# Editing a minibinder against a bacterial YdhG-like protein

The target is a bacterial YdhG-like domain-containing protein.

Target sequence: MKKYASAEEYIASFPEWAAKLHVLRNIVLKNSAVKETIKWNIPVFTVDGKNILGLSAFKSHVGLWFYQGALLKDEANLLVNAQEGKTQAMRHWKFTVADIIPEDLVKVYIDEAVQYQIDGKTVVMKKDTSIVISNELKVAFEADKKLETAFEKLSNYKQKEYAEYISTAKRVATKESRLKKIIPMILEGKGLNDSYR

Starting binder: GKTLEELLQEEFEEESDRLNAALAKGLSEEQVADVMMFIHGNEEYMPPEALAQMIKMALAMKEDGKSANQIENAIMNFAMETVEEQEAAAQ

Computed backbone of the complex, before any changes:
Amino acid sequence: MKKYASAEEYIASFPEWAAKLHVLRNIVLKNSAVKETIKWNIPVFTVDGKNILGLSAFKSHVGLWFYQGALLKDEANLLVNAQEGKTQAMRHWKFTVADIIPEDLVKVYIDEAVQYQIDGKTVVMKKDTSIVISNELKVAFEADKKLETAFEKLSNYKQKEYAEYISTAKRVATKESRLKKIIPMILEGKGLNDSYR
Amino acid sequence: GKTLEELLQEEFEEESDRLNAALAKGLSEEQVADVMMFIHGNEEYMPPEALAQMIKMALAMKEDGKSANQIENAIMNFAMETVEEQEAAAQ
């Protein structure tokens, strides 16, 4: 993988996107509070040492990433949450080859993001307490109170992992197989993915 | 010589490059970007050691054939547990 030393070098490596990338970069740099750097091998823009924007190219589009994008008003609903509502802060604005970059609107979004960072505003990471326990898991808890007690001692996020693991299986046989797998893990106080940690 | 922080940063960058390459073997460009930007977006909420662990976790899961959604969910849950643990320790 080529390592880029600057935004200029990055943009030069994507000639099919260079015009759109230059337009977006120039809009960002009009804001005097912004400094440009490279992080994760893409152009990243900071205010007071904090990441506020990222710029990237793909085969089908270019992207402007807003690190604290959830704070933006986004009345036109243009920002995409890559994790379908799971990403609490990060948002993405995509521009295809067919899109005309709405430069005035882009500048409004960028200036809003910059001002929030100047004001010291960040998304507060929220504990997600919403766990939907599937019927299969409820039946298992009714049949085995020791299992239920062990599950309740798990962190909220481990409980959520198990609940989703069962609920996302479409077939009854798969739900049953997954349930059999996780029972001993729950009783040991382990999360679904702890072996990867 | 190099400081501990500089050595940790070098290890972080090496693991990040390996993860990117591993993800590219079977995931679309957009899926790779989603995973990498999710990890990068946690930079301001996580100590460097936790970010490195997220990368190692994602790499191990990818090598085990997990989907992009499975990797993203596991990393998100790890990140939120880490934030919760830091808040509890600070009280």

All structures and binding outcomes here are computed, and none has been measured.

## Helix 2 and the end of helix 4

If F38M+I39V+E84L is tested, it should come out far behind the starting design. Originally, binder F38 rests on target T87, I39 on target W40, and E84 on target K127. The variant cannot be placed reliably on the target, so there are no new contacts to explain the loss.

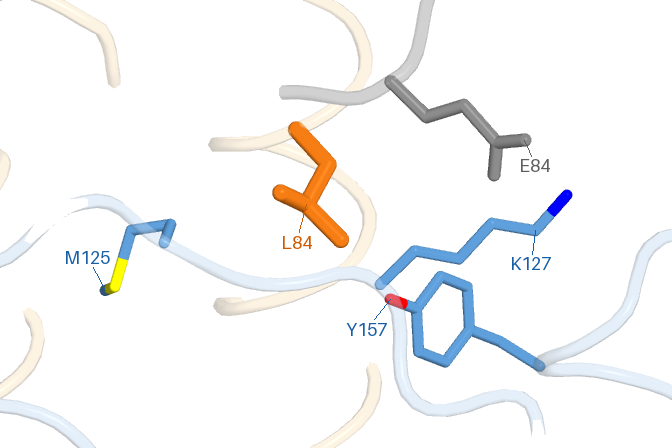
E84L, laid onto the earlier design's pose, near target M125, K127 and Y157, with the old side chain gray, the new one orange and target residues blue. Each close-up shows one of several predicted models, with close polar atoms joined by dashes; the text goes by what most predictions agree on, which may be fewer bonds.

With F38T alone, predicted binding improves, and this becomes the running best. The phenyl ring against target T87 gives way to a threonine that hydrogen-bonds to target Q83. I infer that a small polar side chain suits this polar loop better than a bulky hydrophobic one.

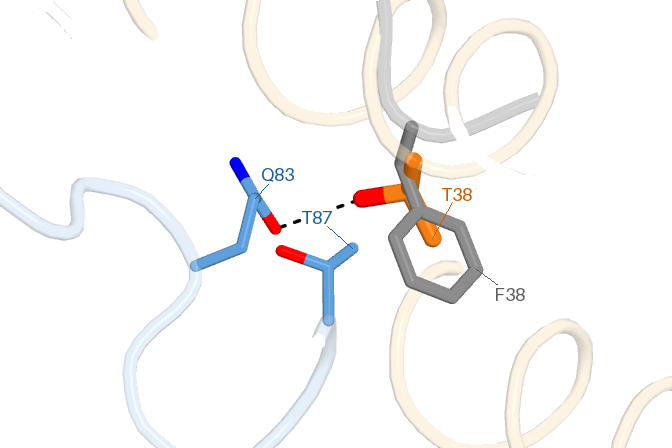
F38T with target Q83 and T87.

## The target surfaces around Y157 and M125

The M57E+N77E+M80E edits are predicted to compromise affinity. Binder E57 stays against target Y196 and R197 and adds a salt bridge to the arginine. But binder N77 hydrogen-bonded to target E161, and E77 puts a negative charge beside that same carboxylate. Binder E80 only grazes target M125 and Y157, where methionine nestled. Repulsion and poorer packing plausibly outweigh the new salt bridge.

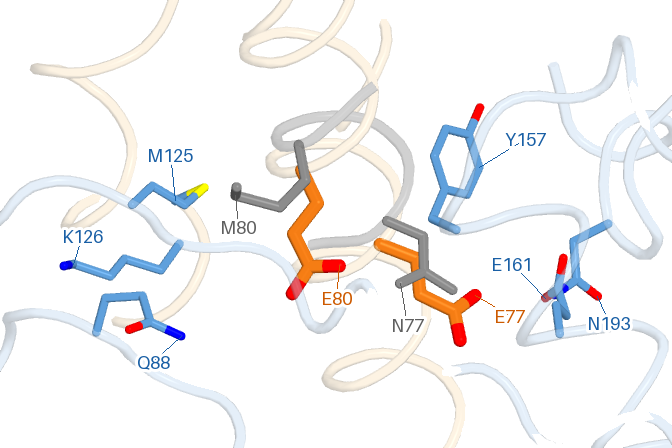
N77E and M80E with target M125, Y157, E161 and their neighbours.

In the next step, E29Y+Y45I+M76Y is judged far worse than the running best in modelled binding. Binder Y45 hydrogen-bonds to target Q68 and the backbone of V123 while leaning on M125; isoleucine keeps none of this. Binder Y29 stays on target F58 but loses the glutamate's bond to the K59 backbone. Binder Y76 extends from target K86 to Q83 and T87, so the likelier culprits are the lost bonds.

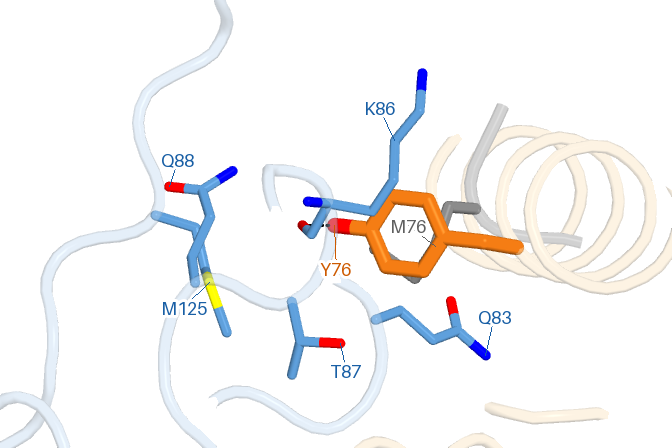
M76Y with target Q83, K86, T87, Q88 and M125.

E30D+M37I+Y45E, if tested, should also fall far behind the running best. Binder D30 preserves the salt bridge to target K94. Binder I37 still meets target W65 and M90, but misses Y67, which methionine reached. Binder E45 finds no lasting partner, suggesting that polarity alone cannot replace tyrosine's combination of ring and hydroxyl.

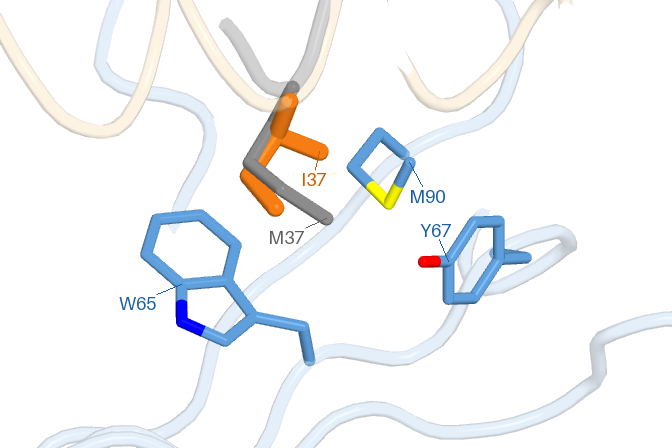
M37I with target W65, Y67 and M90.

## Side chains facing target W40 and N193

Predicted binding after I39V remains comparable, and the running best is unchanged. The shorter valine no longer holds against target W40, and binder T38 loses its bond to target Q83, while contacts appear elsewhere. This tolerance points toward F38M, E84L or the combination as the trouble in the first step, although the background now differs.

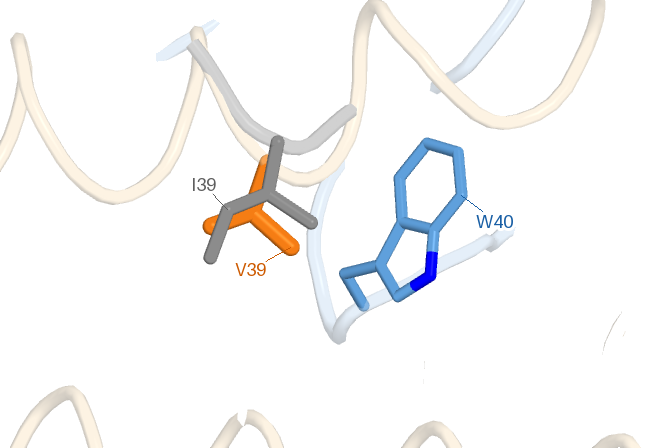
I39V with target W40.

The F12W edit is expected to spare affinity, and it is not kept. Tryptophan lies against target W40 as phenylalanine did. Either aromatic ring apparently serves, and the extra size brings no evident benefit.

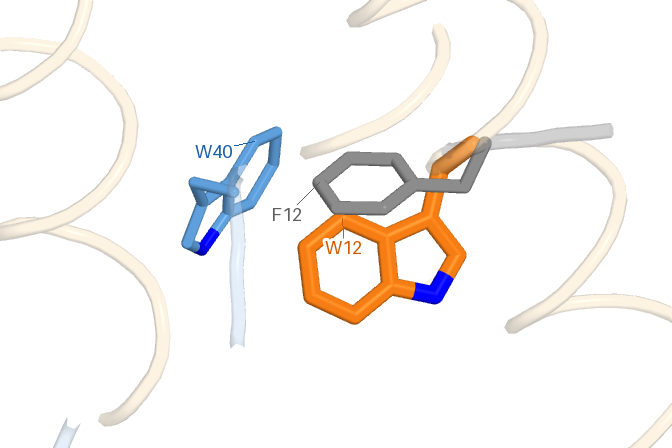
F12W with target W40.

The A74F variant is judged equivalent in predicted binding, so alanine stays. Both side chains touch target N193. Elsewhere, binder M37 and H40 gain packing while binder E29 and E30 lose their bonds to target K59 and K94, changes that may cancel.

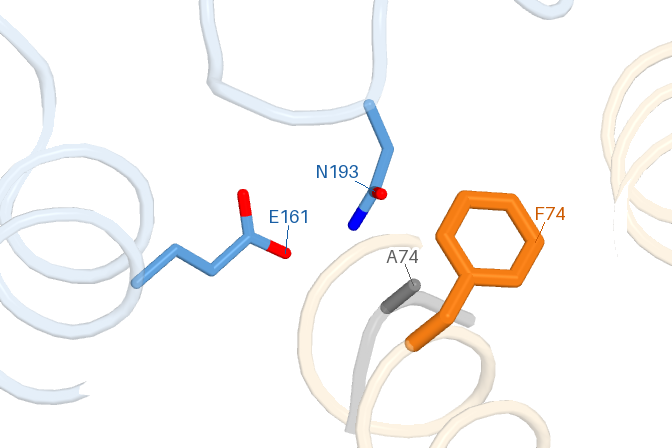
A74F with target E161 and N193.

## The binder's acidic side chains

If E43M+Y45W+E84A is tested, it should trail the running best by a wide margin. Binder E43 forms a salt bridge with target K39 and a hydrogen bond with N51, whereas methionine simply rests on target W40. Binder W45 retains target M125 but lacks tyrosine's hydrogen bonds, and A84 gives up a salt bridge to target K127. Each edit removes polar interactions, so I cannot apportion the loss.

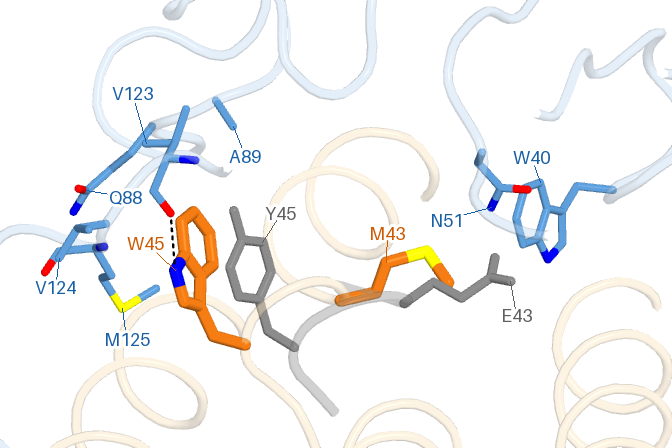
Y45W and E43M with target W40, N51, V123, M125 and their neighbours.

Modelled binding after D17Y+E72D+E81F stays about level, and the edits are left behind. Binder Y17 trades a salt bridge with target K3 for a bond to the M1 backbone. Position 72 shifts from target Q83 to K86. Binder F81 merely brushes the target, abandoning the glutamate's bonds to target S155, K158 and R197. A new salt bridge from binder E14 to target K3 may compensate, but the contacts do not fully explain the tie.

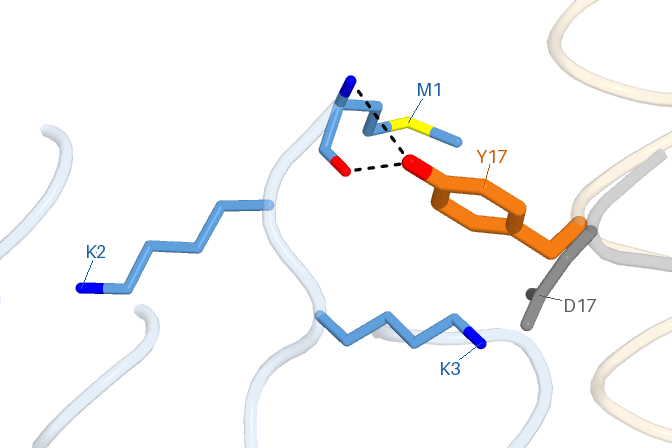
D17Y with target M1, K2 and K3.

The N69Y+A74F+E84Q edits are predicted to weaken affinity. Binder Y69 leans on target K86 where asparagine hydrogen-bonded, and F74 stays with target N193. Binder Q84 exchanges the salt bridge to target K127 for contact with Y157. Binder E43 and E81 also lose salt bridges to target K39 and R197, respectively. Since A74F alone is neutral, suspicion falls on the other edits or the combination.

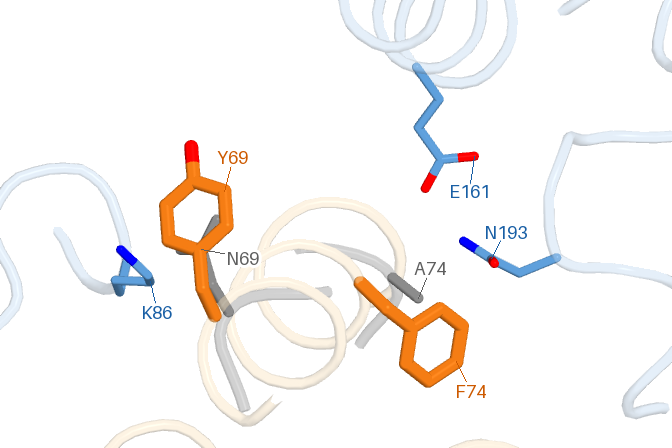
A74F and N69Y with target K86, E161 and N193.

E43L, compared with the running best, is judged worse in computed binding. Leucine settles against target W40 and cannot reproduce the glutamate's bonds to target K39 and N51. Binder helix 1 also sheds contacts with target M1, K3 and W40. This single edit suggests that position 43 needs a polar, probably acidic, side chain, which fits the earlier methionine variant too.

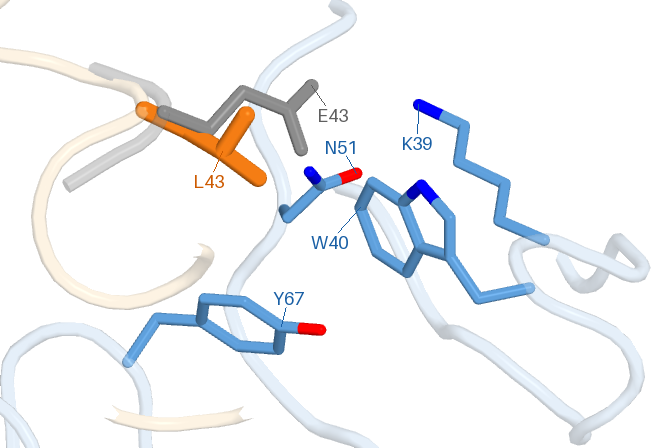
E43L with target K39, W40, N51 and Y67.

## Across the face of helices 1 to 4

T38L+H40G+M80E, if tested, should come out behind the running best. Binder L38 hardly reaches target T87 and cannot make threonine's bond to Q83. Glycine at binder position 40 removes the ring that lay against target W40. Binder E80 finds a salt bridge with target K160 but leaves M125 and Y157. As before, glutamate seems a poor substitute for that methionine, though it is never tried alone.

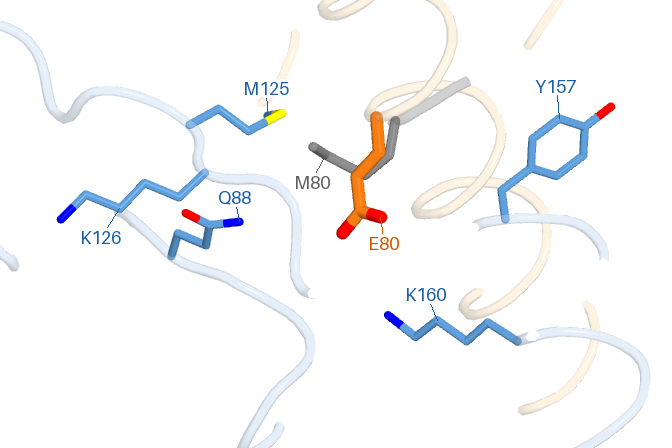
M80E with target Q88, M125, K126, Y157 and K160.

Predicted binding deteriorates after N20M+Y45T+A60Y. Binder M20 keeps asparagine's contact with target M1, and Y60 sits more fully against target Y196 than alanine did. Binder T45 has a hydroxyl but is presumably too short to use it, and the links to target Q68, V123 and M125 disappear. That is the most plausible cost.

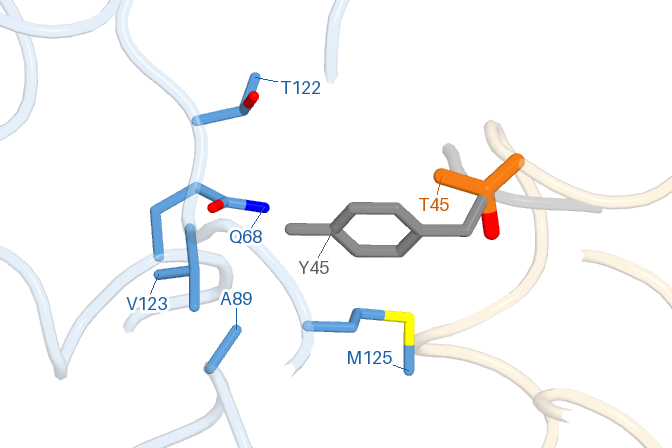
Y45T with target Q68, A89, T122, V123 and M125.

The E72P+N77F+E81D edits are predicted to boost affinity, and all are carried into the running best. Binder F77 gives up asparagine's hydrogen bond to target E161, but spreads beyond Y157 and E161 to target K86, K160 and E164. The ring probably benefits from the tyrosine and the aliphatic stems of those charged residues. Binder D81 drops the contact with target Y157 yet keeps the bonds to S155, K158 and R197, while P72 stays against target Q83.

Binder N73 also gains a hydrogen bond to target E164, and binder E87 a salt bridge to target K127. The bond from binder T38 to target Q83 goes, so it seems dispensable. F77 is an attractive explanation for the gain, but no variant isolates it.

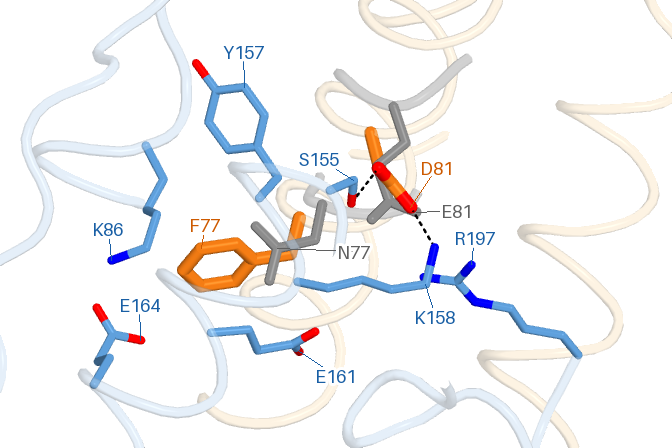
N77F and E81D with target K86, S155, Y157, K158, E161, E164 and R197.

## The whole interface

The best design overall carries F38T+E72P+N77F+E81D. It is predicted to bind far better than the starting design, with a confidently modelled interface.

Final binder: GKTLEELLQEEFEEESDRLNAALAKGLSEEQVADVMMTIHGNEEYMPPEALAQMIKMALAMKEDGKSANQIPNAIMFFAMDTVEEQEAAAQ

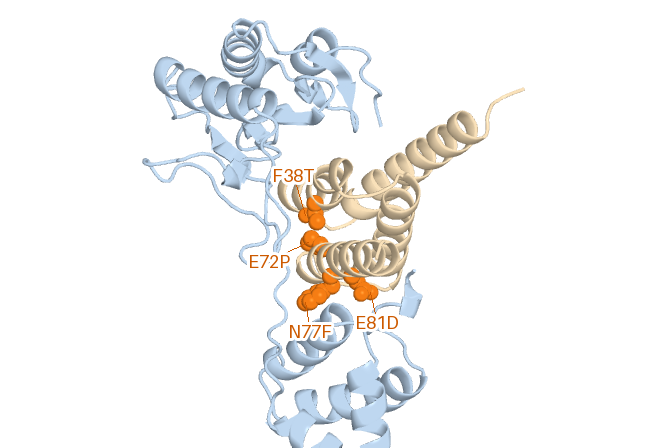
The final complex, with the target pale blue, the binder pale orange and side chains that differ from the start as orange spheres.

On binder helix 2, the predictions favor a small polar residue at 38, glutamate at 43 facing target K39 and N51, and tyrosine at 45 reaching target Q68, V123 and M125. The evidence at 38 and 43 includes single edits. Every replacement of Y45 comes with other edits, but all those variants fare worse. Binder M37 and H40, around target W65, Y67 and W40, also look worth keeping, on thinner evidence. Nearer the rim of target W40, the binder tolerates either aromatic tried at 12 and valine at 39.

On binder helix 4, the predictions favor phenylalanine at 77 alongside proline at 72 and aspartate at 81, which faces target K158 and R197. Methionine at 80 appears to suit target M125 and Y157. They argue against an acid beside target E161 or at binder position 80, against hydrophobic replacements at 43, and, more tentatively, against replacing binder E84.